Nanobody substitutions at the surface of HypA

The surface this nanobody covers has two parts: a helix face where charged side chains surround a small hydrophobic patch, and a neighbouring strand whose backbone is open to hydrogen bonding. It belongs to the bacterial hydrogenase nickel incorporation protein HypA.

Target sequence: MHDLHEADKILKVVLAKAEENNLKQVDQIEIKLGQIEEHGEIINPDNLAFNIRNLAKGTIAADAEINIVEIGGDIWELVSIEGI

Starting nanobody sequence: QVQLVETGGGLVQPGGSLRLSCTASGFKFRTSDMNWVRQAPGKGLEWLSGILFVDNETYYVDSVKGRFTISRDNAKNTLYLQMNSLQPDDTAVYFCARSAIPSLWPEGMFDYWGQGTQVTVSS

Here is the predicted structure of the unmutated complex.
């Protein structure tokens, strides 16, 4: 649960950007993840991906592949989304 | 074409207030993170404030926190900066800028900039 907040923010951005680009389905999401602390713990890439996937159920991103590359800094970046 | 046009600058006395506006066209304003950046005479660019499109979350550099307020009106494609308690050190050209990619913080790389509006705080 400790990275659910950032997962929710990222998914909201994904869905808004998908709508902007007229995507009917999101197939891939690429994220750069730095060292972000939530509730005293550093957000783990696998837990972040798990939480995004759970939140995405019932949306056009429900079946998206989530790729996370670790970087330096106290930040995340949404690098790209792809779909049809 | 992408355009960002700042207005509302001018000459104001110390302690005074100004409201800057930045009108956007040529891109989806509602889903963009937007920022104010200034450049004082002979100095580099200083990021002041940003607003994320998600939940309209706002961020400020410490030197303006409590004095400046960023806001947006998506129906008008307009970004605002309310500046109160202005001091001579606030004299600068003020730019609005769009964040190049979505991220945790709005401060970062900017892909579109306005032309700037001059703010002068002097007796």
């Amino acid at each position: 649960m400790h990275d659910l907040h950032e997962a929710d923010k990222i998914l909201k951005v994904v869905l808004a950007k998908a709508e902007e680009n007229n995507l009917k389905q999101v197939d891939q999401i690429e994220i750069k993840l730095g060292q972000i602390e939530e509730h005293g713990e550093i957000i783990n890439p696998d837990n972040l991906a798990f939480n995004i996937r759970n939140l995405a159920k019932g949306t056009i991103a429900a079946d998206a592949e989530i790729n996370i590359v670790e970087i330096g800094g106290d930040i995340w970046e949404l690098v790209s989304i792809e779909g049809i | 074409q992408v355009q960002l046009v700042e207005t509302g600058g001018g000459l104001v006395q110390p302690g005074g207030s100004l409201r800057l506006s930045c009108t956007a066209s040529g891109f989806k304003f509602r889903t963009s993170d937007m920022n104010w950046v200034r450049q004082a005479p002979g100095k580099g660019l200083e990021w002041l404030s940003g607003i994320l499109f998600v939940d309209n979350e706002t961020y400020y550099v410490d030197s303006v926190k409590g004095r400046f307020t960023i806001s947006r009106d998506n129906a008008k494609n307009t970004l605002y900066l309310q500046m109160n308690s202005l001091q001579p050190d606030d004299t600068a050209v003020y730019f609005c800028a769009r964040s190049a990619i979505p991220s945790l913080w709005p401060e970062g790389m900017f892909d579109y900039w306005g032309q700037g509006t001059q703010v002068t705080v002097s007796s």

Every structure and binding effect described here is computed, and none is measured. Residues are numbered sequentially along each chain. Each design makes substitutions in the binder and is compared with the parent sequence, meaning the best one so far.

1. What is the binding consequence of p.Asp55Gln with p.Pro102Tyr? Prediction: Decline, and a large one. In the parent sequence, Asp55 in CDR2 forms a salt bridge with target Lys12, while Pro102 in CDR3 rests against target Val13 and Leu78 and shares a backbone hydrogen bond with the latter. The new design cannot be placed reliably on HypA, and this pair alone cannot show which substitution is responsible. Neither is kept.

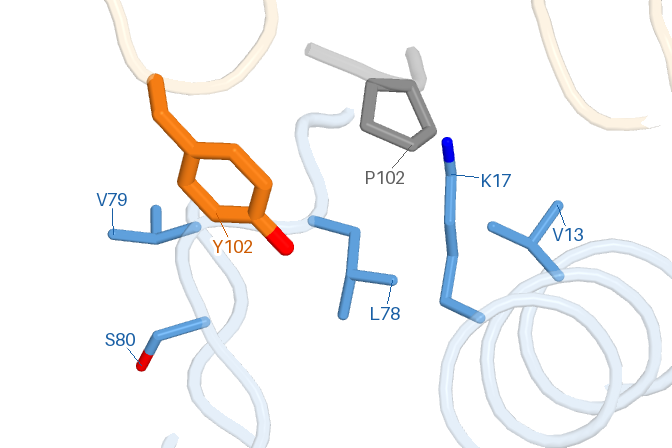
Binder p.Pro102Tyr overlaid on the parent pose, with the old side chain gray, the new one orange, and target residues including Val13, Lys17 and Leu78 blue. Throughout, dashed lines are the polar contacts of just the one model drawn; the description keeps to bonds found in a majority of the models.

2. In what direction, if any, does p.Pro102Tyr alone move binding? Prediction: Sharply downward. Again no dependable complex emerges, so this substitution is enough to disrupt the starting design. With the rest of CDR3 as it stands, the loop may be unable to trade a compact, rigid proline for a large ring beside target Val13 and Leu78. The parent sequence stays.

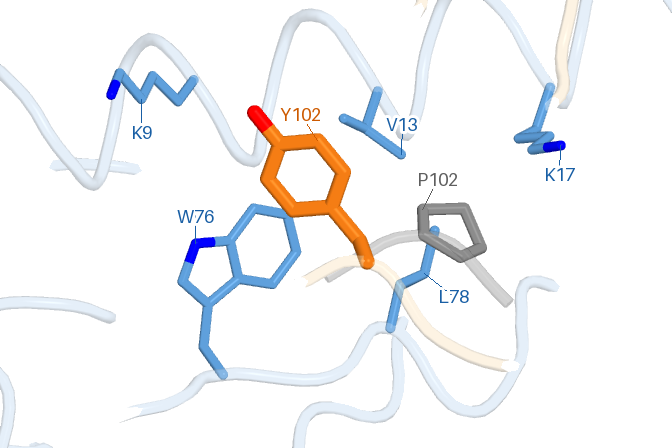
Binder p.Pro102Tyr with target Val13, Lys17, Trp76 and Leu78.

3. Which way does binding move with p.Leu104Ser in CDR3? Prediction: Strongly upward. Leucine touches target Ile36, Ile75 and Trp76. Serine keeps only the Trp76 contact, preserving the backbone pairing and adding another hydrogen bond to that residue's backbone. Binder Trp105 loses its bond to the target Asp74 backbone. A small polar side chain seems to suit this strand edge better than hydrophobic bulk. This design becomes the parent sequence.

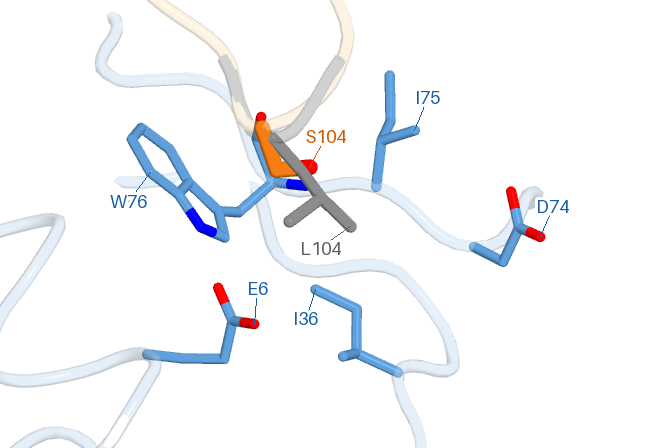
Binder p.Leu104Ser with target Ile36, Ile75 and Trp76.

4. Might p.Lys28His in CDR1 be expected to bind more poorly? Prediction: No, binding should be similar. Both side chains lie against target Glu20, but histidine lacks lysine's hydrogen bond to that residue's backbone. The bond apparently contributes little, and Lys28 is retained.

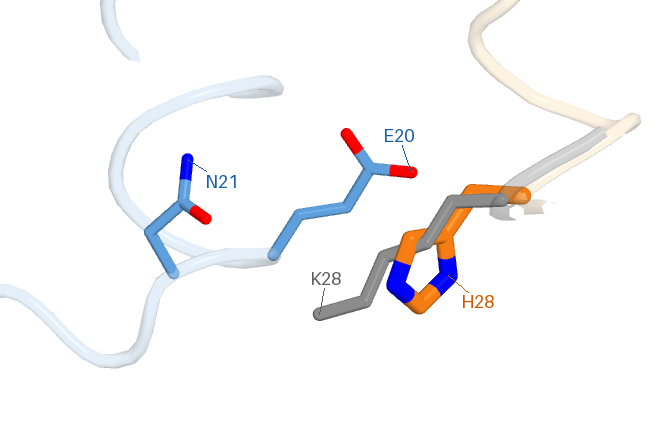
Binder p.Lys28His beside target Glu20 and Asn21.

5. Does p.Val54Trp in CDR2 weaken or strengthen binding? Prediction: It weakens binding greatly. Valine sits against Lys12 and Val13 on the target helix. With tryptophan, the binder finds no convincing placement, plausibly because the indole is too large for that space. The substitution is dropped.

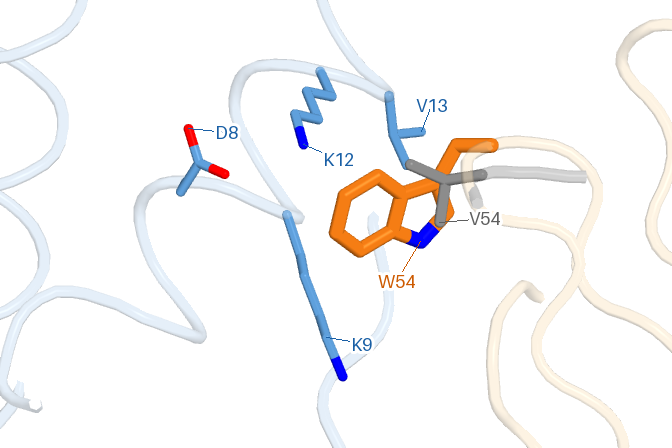
Binder p.Val54Trp overlaid on the parent pose, with target Asp8, Lys9, Lys12 and Val13.

6. Is p.Val54Ile likely to hurt the interaction? Prediction: No, it probably stays the same. Isoleucine keeps valine's contacts with target Lys12 and Val13, suggesting room for one extra carbon. Elsewhere, binder Pro102 gains contact with target Lys17, and binder Asp55 loses its salt bridge to target Lys12. The parent sequence keeps Val54.

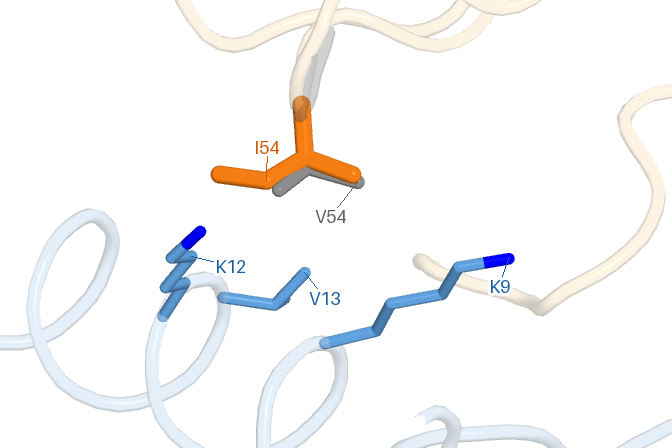
Binder p.Val54Ile with target Lys9, Lys12 and Val13.

7. What verdict describes the effect of p.Pro102Glu on binding? Prediction: Decline, by a wide margin. Glutamate gains a salt bridge with target Lys17 and keeps the Val13 contact and Leu78 backbone bond, but no longer packs against Leu78. Binder Ser103 also loses its bond to the target Trp76 backbone, and binder Trp105 leaves target Ile75. The new charge pair seems a poor trade for a looser fit along the strand, and it is not kept.

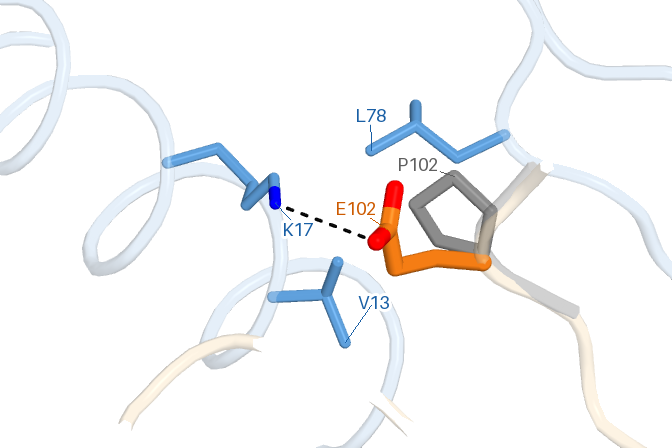
Binder p.Pro102Glu with target Val13, Lys17 and Leu78.

8. In what direction, if any, do p.Thr31Ile and p.Ser103Phe together move binding? Prediction: Far downward. Thr31 in CDR1 touches target Lys17 and makes a backbone hydrogen bond to it. Ser103 in CDR3 bonds to the target Trp76 backbone and touches Glu77. Making both binder residues larger and hydrophobic leaves no trustworthy complex, and their effects cannot be separated here. Both substitutions are discarded.

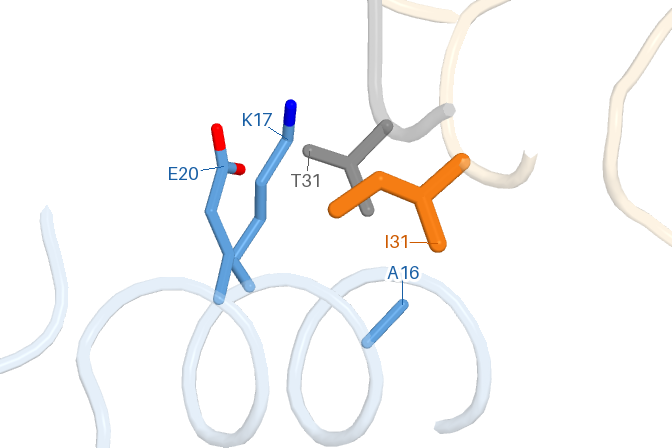
Binder p.Thr31Ile with target Ala16, Lys17 and Glu20.

9. Which way does binding move with p.Thr31Asn? Prediction: Nowhere; it stays about flat. Asparagine preserves the backbone hydrogen bond to target Lys17 but gives up threonine's packing there. Another modest polar residue appears acceptable, though Thr31 remains in the parent sequence.

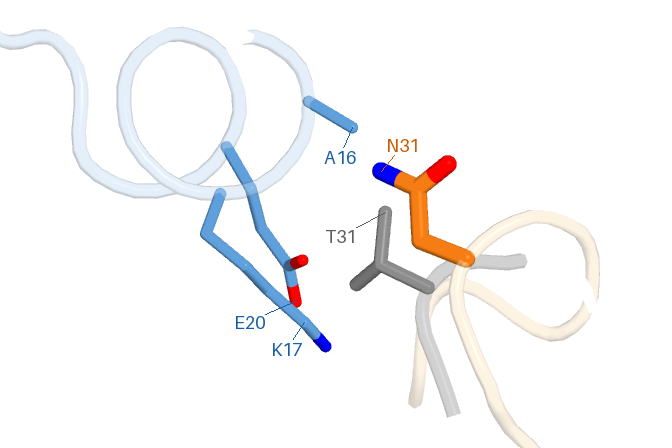
Binder p.Thr31Asn with target Ala16, Lys17 and Glu20.

10. Might p.Pro102Tyr, made in the current parent sequence, be expected to bind more poorly? Prediction: No, it should bind better. Tyrosine keeps proline's contacts with target Val13 and Leu78, backbone bond included, and also lies against Lys17. Binder Lys28 shifts its packing from target Glu20 to Glu19, forming a salt bridge; binder Phe53 trades target Lys17 for Lys12; and binder Thr31 loses its bond to target Lys17. Only Ser104 distinguishes this from design 2, so serine may let the loop settle in a way that accommodates the ring. Tyr102 is carried forward.

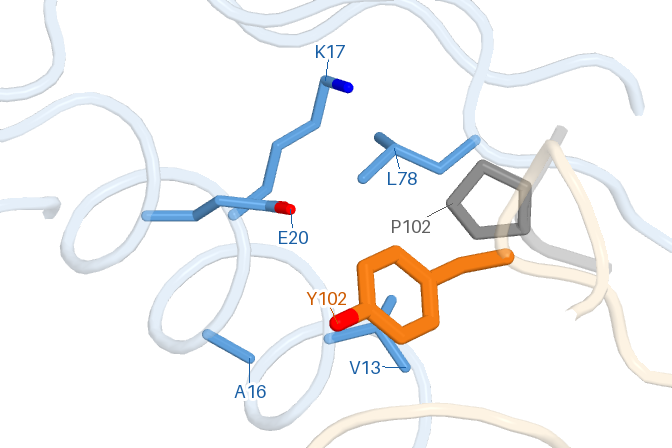
Binder p.Pro102Tyr with target Val13, Ala16, Lys17, Glu20 and Leu78.

11. Does p.Ser103Gly weaken or strengthen binding? Prediction: It weakens binding severely. Serine hydrogen-bonds to the target Trp76 backbone and rests against Glu77, whereas the glycine design has no reliable bound arrangement. Removing the side chain probably costs these contacts and makes CDR3 more flexible. Ser103 stays.

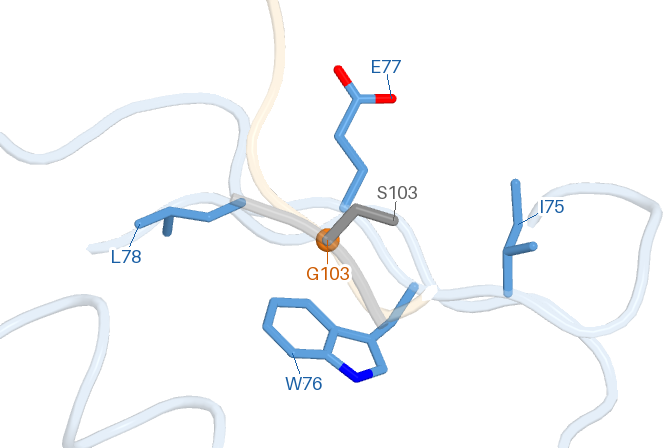
Binder p.Ser103Gly with target Ile75, Trp76, Glu77 and Leu78.

12. Are p.Asp55Glu and p.Met109Glu together likely to hurt the interaction? Prediction: No, they should help. Asp55 now only grazes target Lys12. The longer Glu55 reaches target His5, packing and hydrogen-bonding there, although it approaches the like charge of target Asp8. Binder position 109 in CDR3 makes no consistent target contact before or after. The His5 contact is a plausible explanation, but neither substitution is tested alone. Both enter the parent sequence.

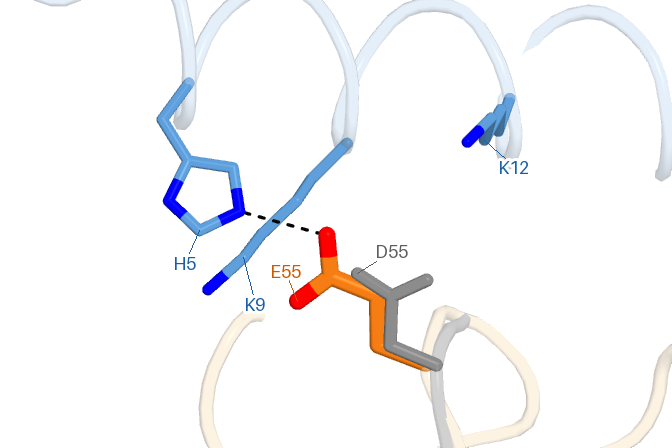
Binder p.Asp55Glu with target His5, Lys9 and Lys12.

13. What does p.Thr31Ile alone mean for binding? Prediction: Decline, and a steep one. Threonine now sits against target Ala16, and with isoleucine the complex cannot be modelled with confidence. Since asparagine is tolerated in an earlier parent sequence, the difficulty may be added hydrophobic bulk or lost polarity. Thr31 is retained.

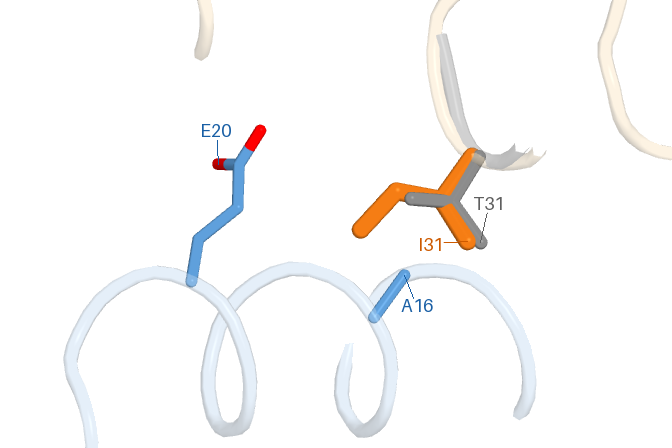
Binder p.Thr31Ile overlaid on the parent pose, with target Ala16 and Glu20.

14. In what direction, if any, does p.Tyr102Trp move binding? Prediction: Downward. Tryptophan still touches target Val13 and Lys17 and extends to Ala16 and Glu20, but holds Leu78 only through the backbone bond. Packing is also lost between binder Lys28 and target Glu19, and between binder Phe53 and target Lys12. The larger ring seems to favor the helix at the strand's expense. Tyr102 stays.

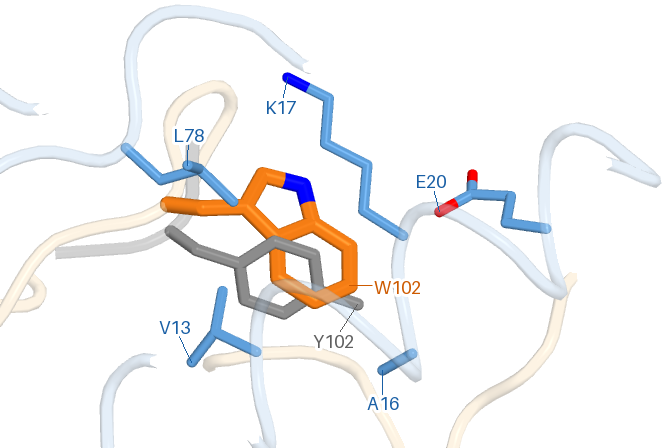
Binder p.Tyr102Trp with target Val13, Ala16, Lys17, Glu20 and Leu78.

15. Which way does binding move with p.Arg98Ser in CDR3? Prediction: Steeply downward. Arginine forms a salt bridge with target Glu20. Serine has neither the charge nor the reach for this, and no credible complex results. The bridge may be an anchor, though arginine could also support the loop's shape. Arg98 is kept.

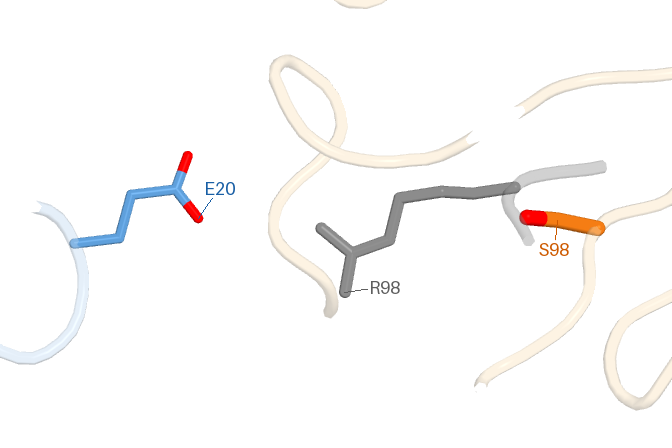
Binder p.Arg98Ser overlaid on the parent pose, with target Glu20.

16. Do p.Ile101Trp and p.Ser104Asn, both in CDR3, weaken or strengthen binding? Prediction: They weaken it. Tryptophan touches target Glu77, as isoleucine does. Asparagine preserves serine's interactions with target Trp76, adding contact with Ile75 and a bond to the Asp74 backbone. Binder Ser103 loses its packing against target Glu77, but the contacts do not clearly explain the decline or assign it to either substitution. Neither is kept.

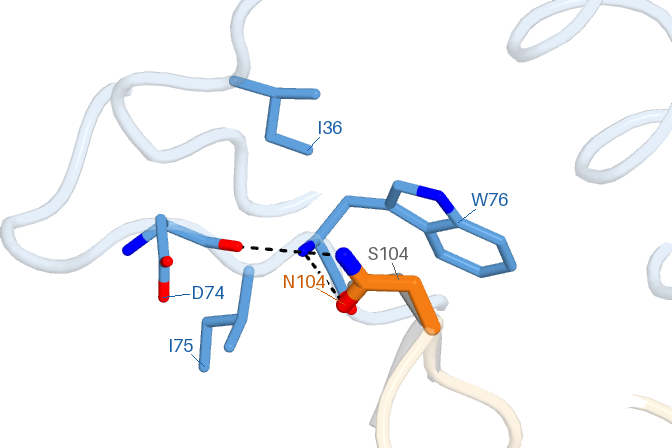
Binder p.Ser104Asn with target Ile36, Asp74, Ile75 and Trp76.

The best overall is design 12, which carries p.Asp55Glu, p.Pro102Tyr, p.Leu104Ser and p.Met109Glu. Its interface is modelled with confidence, and it is predicted to bind far better than the starting nanobody.

Final sequence: QVQLVETGGGLVQPGGSLRLSCTASGFKFRTSDMNWVRQAPGKGLEWLSGILFVENETYYVDSVKGRFTISRDNAKNTLYLQMNSLQPDDTAVYFCARSAIYSSWPEGEFDYWGQGTQVTVSS

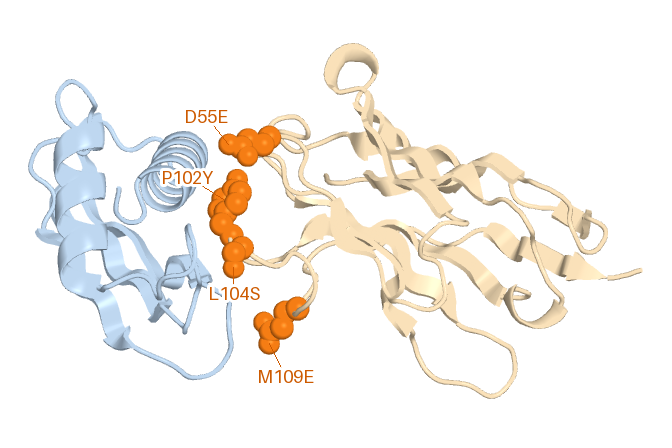
The whole final complex, with HypA pale blue, the binder pale orange and side chains that differ from the start as orange spheres.

The predictions favor a binder whose CDR3 pairs with the target strand at Trp76 and Leu78 while also touching the helix. Small polar serines suit binder positions 103 and 104, where they bond to the strand's backbone. Tyrosine suits position 102, spanning target Val13, Lys17 and Leu78, but it helps alongside Ser104 and harms alongside Leu104.

Along the helix, the favored binder places hydrophobic Phe53 and a compact aliphatic residue at 54 near target Lys12, with a modest polar residue at 31. Around them, binder Arg98, Lys28 and Glu57 pair with target Glu20, Glu19 and Lys9, respectively, and Arg98 looks especially worth preserving. Glutamates at binder positions 55 and 109 are supported only as a pair.

The predictions argue against tryptophan at binder position 54, isoleucine at 31, serine at 98, glycine at 103, and Trp101 combined with Asn104. They also disfavor glutamate or tryptophan at 102, both of which gain helix contacts while giving up packing against target Leu78.